Client: The target is FlgN protein from Rhodohalobacter mucosus: MNQTMTIAAADPQPGTGTLAESLKSLCEGYRQTKQLLNKQITAVIGNDLHKLNELIREQTEAYDDLQNSEEQFRSQLVQLFQKYYPDHEHPSLKKVIDAVEGPAAELDDLRENLYTEIDKTEKIRSALVQLLEFASEYNRDTIATLSNLTGGKAESYNPEGKVERGESASIGLNRKI

The starting minibinder is: MDDIKKYIIYQIAQEDLQLIVKYWLDGDKEKVEKEINKKISETDNEEIKKFYKKFKKYLDSLL

Backbone model:
């Protein structure tokens, strides 16, 4: 069995299956980021600085994976959008969904799920910042120790900064004209 | 003075805060409120009561 036979038999609108897989990958990337942020909240409240530092390293890797997934999604979206709307300048997932016949419901469900996962992740990131402030009022050494562990990088580590990078991926999706 | 007292209160409460946060992250608002009210009712110490009331305010402001 080979790819040519699978492609010819399984994809009545070429490219829509690949777009759906890229949306699923984005959703999973945000889900993984949310799980890491939840663990960071627990570590912050528990004053577990070793675990928090480990989780920050994992979050950096997860962010890189999420950026790669966003780039793959954008590439697939642009290719498919140009097929259906060759005269339009700005790719739109909504317009692609409106143009496809077979998988439109699946793609729209994935689109809605993606927005939900992004929103949940950004809310958890904001909550982490607020709970860091609560913990710092009662345990000032936690914040000072975190700053010392990163050797000056603590000034650049900011859950809001990670949200801005995640929002850059969201900005790409939210700019679905 | 207040820093040492705040640290001691936090260290005593730490495991209970982690449980409350786990319920809160799961979206279980009833368990969050039940546990916080339980901790407030278990103590005669006004500073510990204020601590849990403040923590509840923080969680309620986060959606």
């Amino acid at each position: 069995m080979n790819q040519t036979m699978t492609i010819a038999a399984a994809d009545p609108q070429p490219g829509t299956g690949t777009l759906a897989e890229s949306l699923k990958s984005l959703c999973e990337g945000y889900r993984q980021t949310k799980q890491l942020l939840n663990k960071q909240i627990t570590a912050v409240i528990g004053n577990d600085l070793h675990k928090l530092n480990e989780l920050i390293r994992e979050q950096t890797e997860a962010y890189d994976d999420l950026q790669n997934s966003e780039e793959q999604f954008r590439s697939q979206l642009v290719q498919l959008f140009q097929k259906y709307y060759p005269d339009h300048e700005h790719p739109s997932l909504k317009k692609v969904i409106d143009a496809v016949e077979g998988p439109a419901a699946e793609l729209d469900d994935l689109r809605e799920n993606l927005y939900t996962e992004i929103d949940k992740t950004e809310k958890i990131r904001s909550a982490l910042v607020q709970l860091l402030e609560f913990a710092s009022e009662y345990n000032r050494d936690t914040i000072a120790t975190l700053s010392n562990l990163t050797g000056g990088k603590a000034e650049s580590y900011n859950p809001e900064g990670k949200v801005e990078r995640g929002e850059s991926a969201s900005i790409g999706l939210n700019r679905k004209i | 003075m207040d820093d040492i007292k705040k640290y001691i209160i936090y260290q005593i409460a730490q495991e209970d805060l982690q449980l409350i946060v786990k319920y809160w992250l799961d979206g279980d608002k009833e368990k969050v409120e039940k546990e916080i009210n339980k901790k407030i009712s278990e103590t005669d110490n006004e500073e510990i009561k204020k601590f849990y009331k403040k923590f509840k305010k923080y969680l309620d402001s986060l959606l």

Consultant: All structures and binding effects here are predictions; none come from measurements.

Client: What happens to binding if we go with K6R?

Consultant: Predicted binding gets weaker. K6, on the binder's first helix, forms a salt bridge with target E137 and rests against Y138. Arginine keeps the charge, yet the design has no reliable placement on the target, so the broader tip may fit poorly.

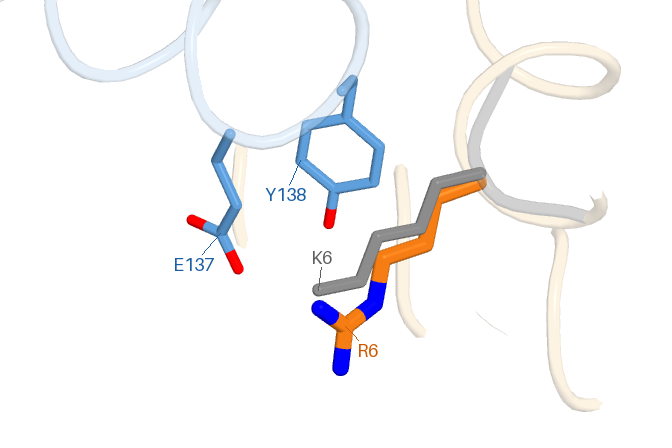
K6R beside target E137 and Y138, with the old side chain gray, the new one orange and target residues blue. These views use one predicted model apiece and draw its polar contacts as dashes; a bond that most other predictions lack is treated as absent in the text.

Client: Does Y7R improve binding, or is it a liability?

Consultant: It's a predicted liability. Binder Y7, also on the first helix, lies against target N139. With a flexible, charged chain replacing the ring, the complex becomes uncertain, perhaps because that packing helps seat this design.

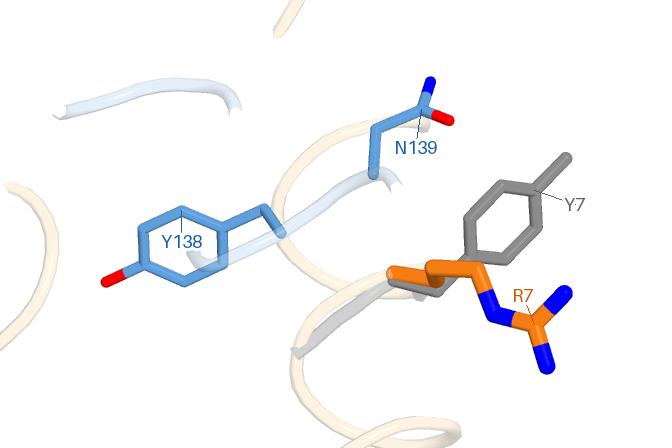
Y7R with target Y138 and N139.

Client: Estimate whether Y58W improves, impairs, or maintains binding.

Consultant: It likely impairs binding. Y58, on the binder's third helix, packs against target F134. Tryptophan is aromatic too, but bulkier and without the hydroxyl. No dependable arrangement emerges, so crowding is only a guess.

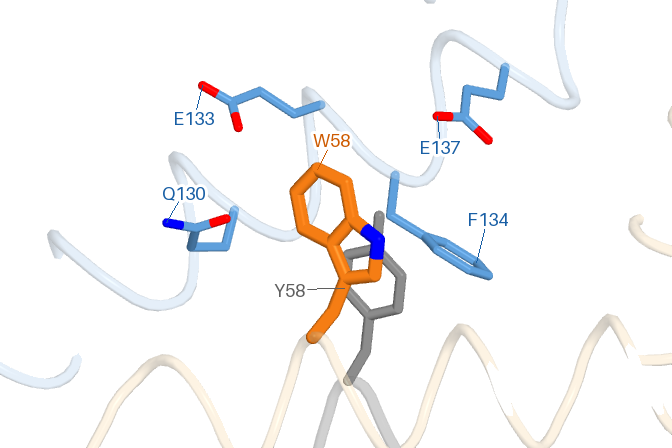
Y58W with target Q130, E133, F134 and E137.

Client: What if we go with L17F?

Consultant: Predicted binding gets much weaker. L17, in the binder's first helix, makes a nonpolar contact with target I45. The mutant doesn't dock convincingly, which suggests the space suits leucine better than a large, rigid ring.

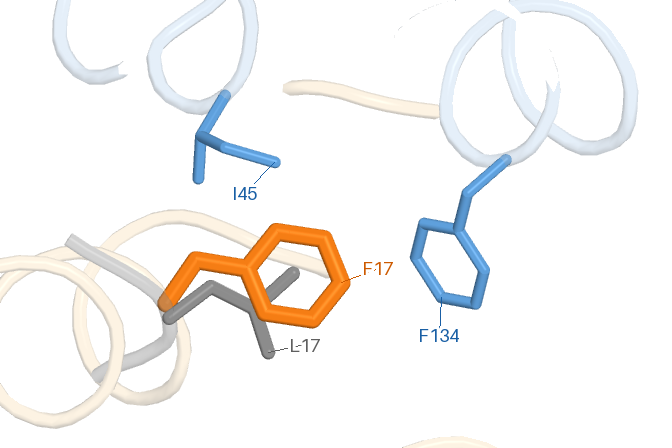
L17F with target I45 and F134.

Client: Does L63A help or hurt?

Consultant: It's predicted to hurt badly, leaving the binding position unsettled. L63, the binder's terminal residue, only grazes target K123, so its contacts don't explain the drop.

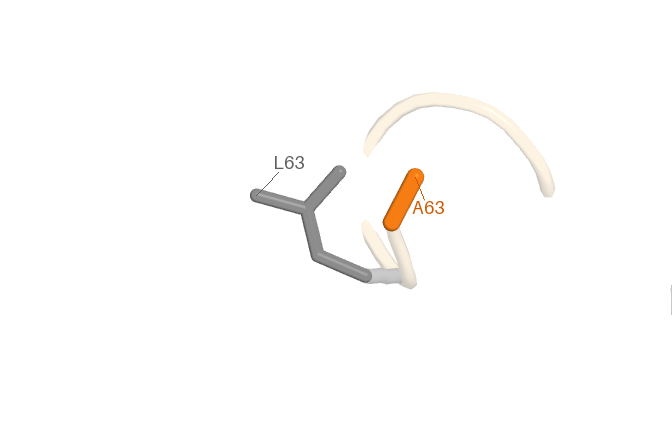
L63A, with no target residue close enough to draw.

Client: What's your estimate for L25E?

Consultant: It likely impairs binding severely. Binder L25, on the first helix, sits against target N38 and I41. Glutamate gives no trustworthy complex, plausibly because a charge is costly beside the nonpolar I41.

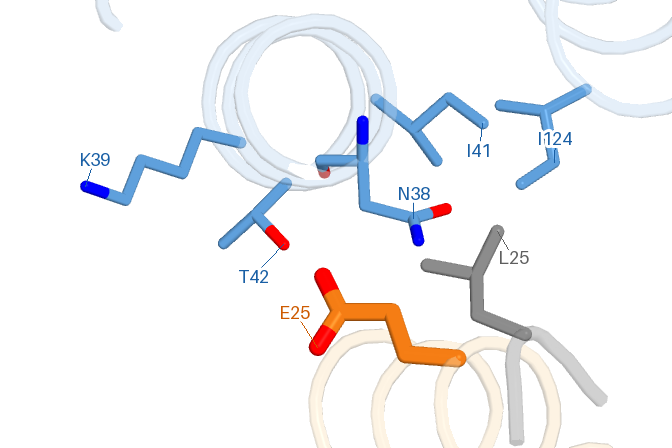
L25E with target N38, K39, I41, T42 and I124.

Client: What happens to binding with K6F?

Consultant: It gets far weaker in the prediction, with no clear docking position. Phenylalanine cannot make lysine's salt bridge to target E137. Since arginine also falls short, lysine's slim shape may matter along with its charge.

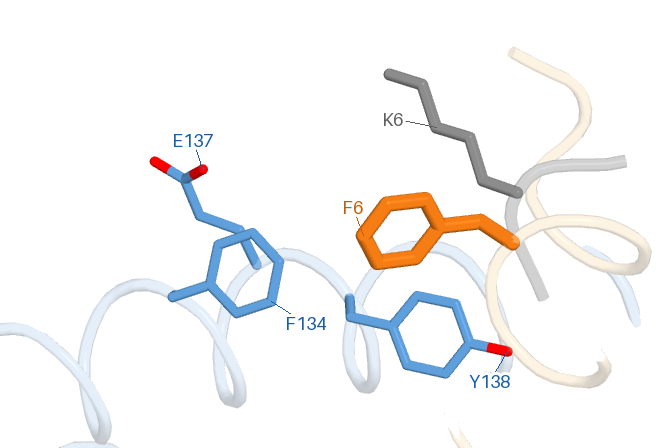
K6F with target F134, E137 and Y138.

Client: Is L63D an improvement or a liability?

Consultant: A large predicted liability, again without a settled complex. Leucine's faint contact with target K123 explains little. With alanine and aspartate both faring badly, L63 might support the binder's own fold.

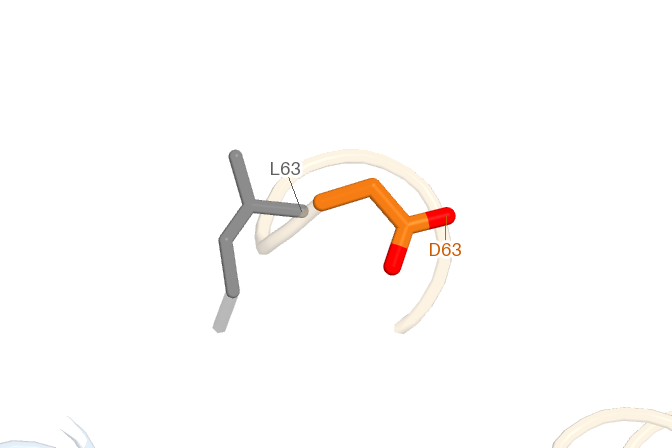
L63D, with no target residue near enough to show.

Client: Estimate the effect of L62E.

Consultant: It likely improves binding greatly, and this design becomes the reference. L62, in the binder's tail, packs against target A127, Q130 and L131, whereas glutamate makes no lasting contact.

Elsewhere, binder Y10 moves its hydrogen bond from the backbone of target I45 to that of V44 and gains packing on N47. Binder Q11 now hydrogen-bonds to N47, while Q18 leaves target G46. I infer that releasing the tail lets the first helix settle more favorably.

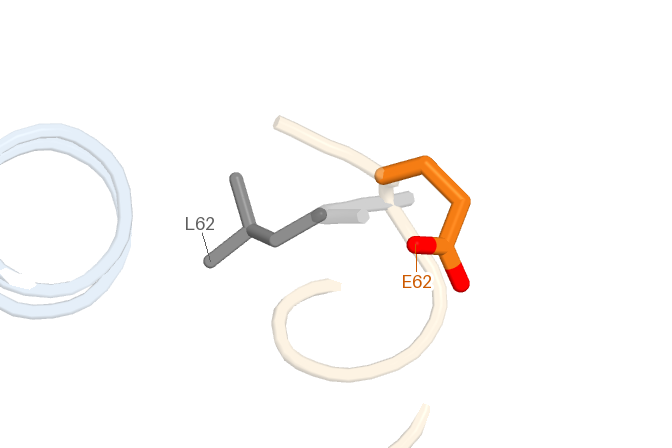
L62E, with no target residue within drawing range.

Client: What happens if we add W24Y?

Consultant: Predicted binding gets much weaker. W24, on the binder's first helix, spans target A127, Q130 and L131; tyrosine reaches only A127. Binder Q11 also loses its hydrogen bond to target N47, and L25 comes off I41. The smaller ring seems unable to cover this largely nonpolar patch.

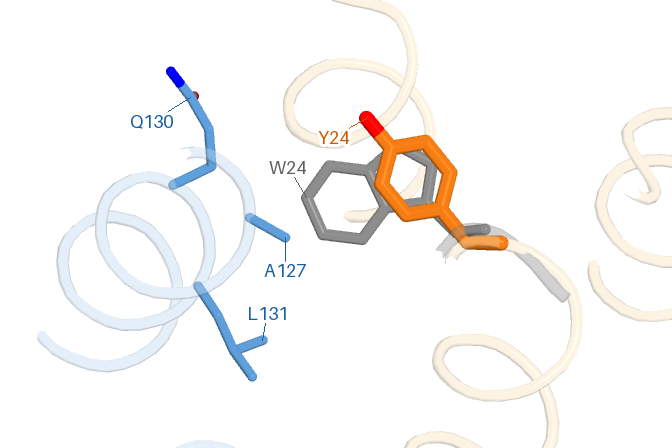
W24Y with target A127, Q130 and L131.

Client: Does Q18K improve binding, or is it a liability?

Consultant: It's a major predicted liability. Q18, on the binder's first helix, hydrogen-bonds to the backbone of target T42 and packs against T42 and I45. Lysine instead touches only G46.

Binder Y10 regains its bond to the I45 backbone and L25 meets target N38, but Y10 and Q11 lose their hold on N47, and binder V21 leaves target L131. The cost may lie in that wider shift.

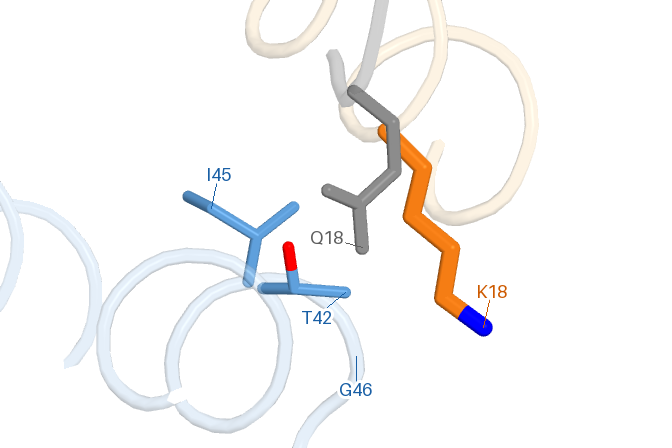
Q18K with target T42, I45 and G46.

Client: Would Y10V improve, impair, or maintain binding?

Consultant: It likely impairs it heavily. From the first helix, binder Y10 bonds to the backbone of target V44 and nestles among I45, N47, F134, A135, Y138 and N139. Valine yields no credible complex, presumably lacking both the reach and the hydroxyl.

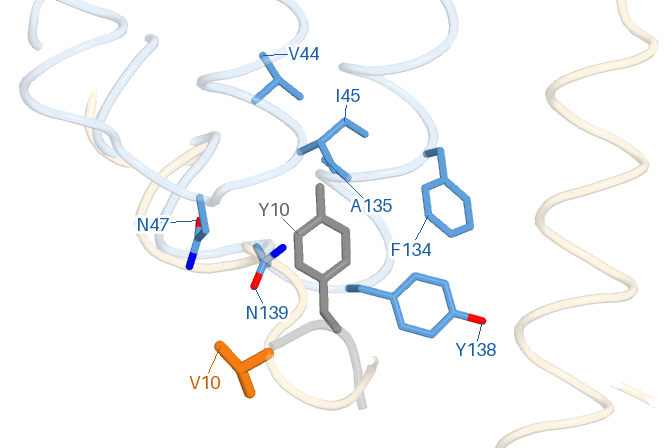
Y10V with target V44, I45, N47, F134, A135, Y138 and N139.

Client: What happens with K50R?

Consultant: Predicted binding gets weaker. At this position on the binder's third helix, lysine and arginine both just brush target Y138, so the contacts offer no explanation.

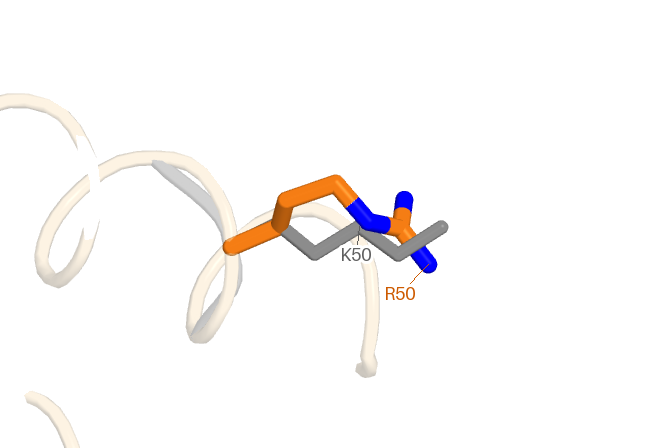
K50R, with no target residue close enough to draw.

Client: Does Y10F help or hurt?

Consultant: It's predicted to hurt. Phenylalanine keeps contact with target N47, A135 and Y138, but loses the V44 hydrogen bond and the packing on I45, F134 and N139. New contacts from binder Y7 to N139 and Q11 to N47 don't compensate. The hydroxyl probably holds the ring in place.

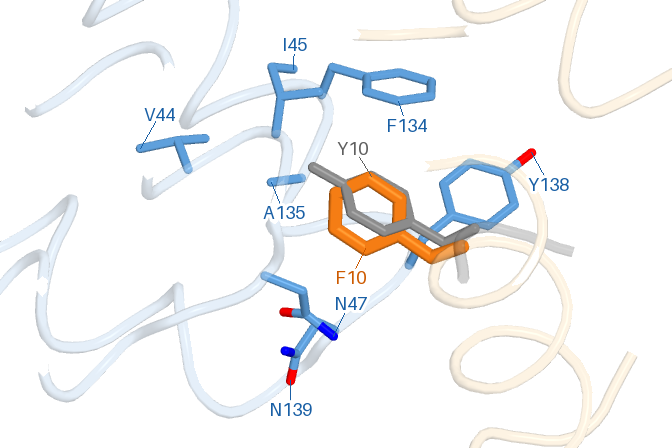
Y10F with target V44, I45, N47, F134, A135, Y138 and N139.

Client: Estimate the effect of Y7R now that L62E is present.

Consultant: It likely improves binding, making L62E+Y7R the reference. Here tyrosine only skims target N47, Y138 and N139, and arginine skims Y138 and N139. Binder Y10 adds a hydrogen bond to the I45 backbone, while Q11 loses its bond to N47.

Unlike in the starting design, the ring has little packing to give up, which may explain the reversal. The gain itself appears indirect.

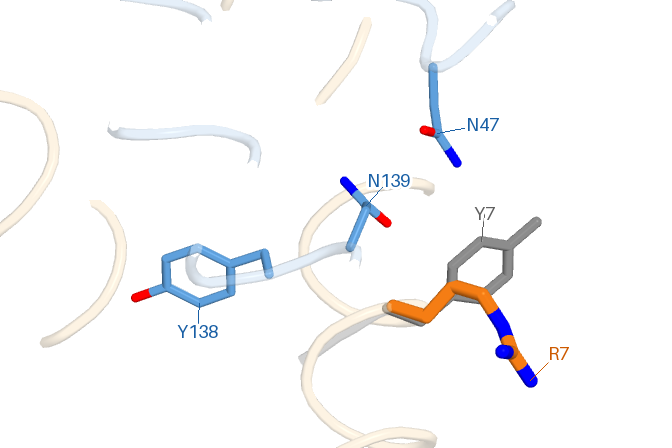
Y7R with target N47, Y138 and N139.

Client: What happens if we put W24Y into this reference?

Consultant: Predicted binding gets weaker. Tryptophan covers target A127 and L131, and tyrosine again keeps only A127. Binder F55 picks up L131, which may soften the loss, but the larger ring is still preferred.

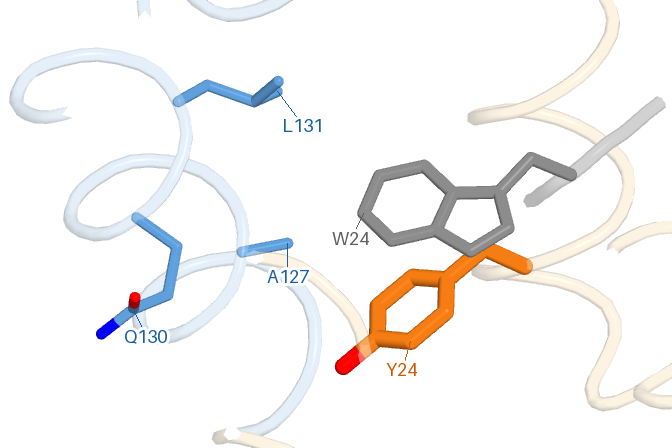
W24Y with target A127, Q130 and L131.

Client: Is Q18K an improvement or a liability here?

Consultant: Neither; it's predicted to be roughly neutral, so the reference stays. Lysine gives up the hydrogen bond and packing with target T42 but keeps I45. Binder Y10 loses its bond to the I45 backbone, and L17 its packing on I45. Why these losses cost so little is unclear, but the T42 bond alone seems unlikely to account for the earlier drop.

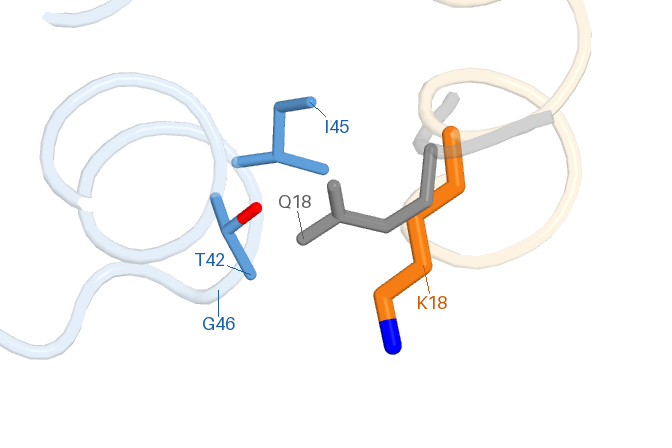
Q18K with target T42, I45 and G46.

Client: Which design is best overall?

Consultant: L62E+Y7R, with a confidently modelled interface and far better predicted binding than the start: MDDIKKRIIYQIAQEDLQLIVKYWLDGDKEKVEKEINKKISETDNEEIKKFYKKFKKYLDSEL

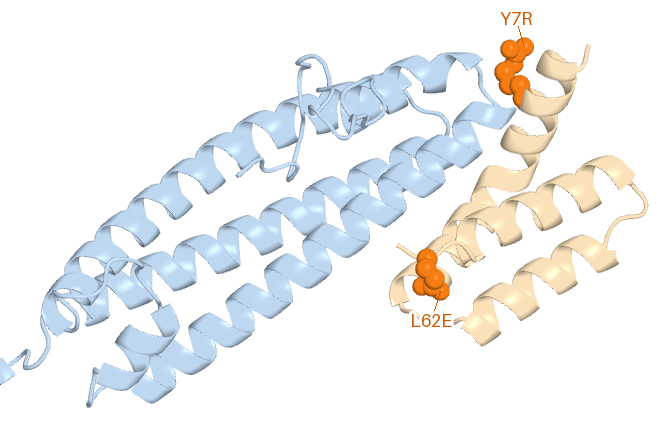
The final complex, target pale blue and binder pale orange, with the side chains at mutated positions 7 and 62 as orange spheres.

Client: What does this target want from a binder?

Consultant: The predictions favor nonpolar coverage of target I41, I45, L131 and F134, anchored by hydrogen bonds. On the binder's first helix, that means tyrosine at 10, bonding to the V44 and I45 backbones, tryptophan at 24 over A127 and L131, and leucines at 17 and 25 against I45 and I41. Lysine at 6 rests on Y138, and glutamine at 18 is the safer choice beside T42.

On the third helix, aromatic F51, F55 and Y58 gather around target F134, though only Y58 is probed by a mutation. Binder D3 and K54, also unprobed, form salt bridges with target R140 and E137.

The predictions also favor glutamate over leucine at binder position 62 and, with that in place, arginine at 7. They argue against smaller side chains at 10 or 24, bulkier ones at 6, 17 or 58, a negative charge at 25, arginine at 50, and alanine or aspartate at 63. Several of those are tried only in the starting design, and Y7R shows that a preference can reverse as the rest of the binder changes.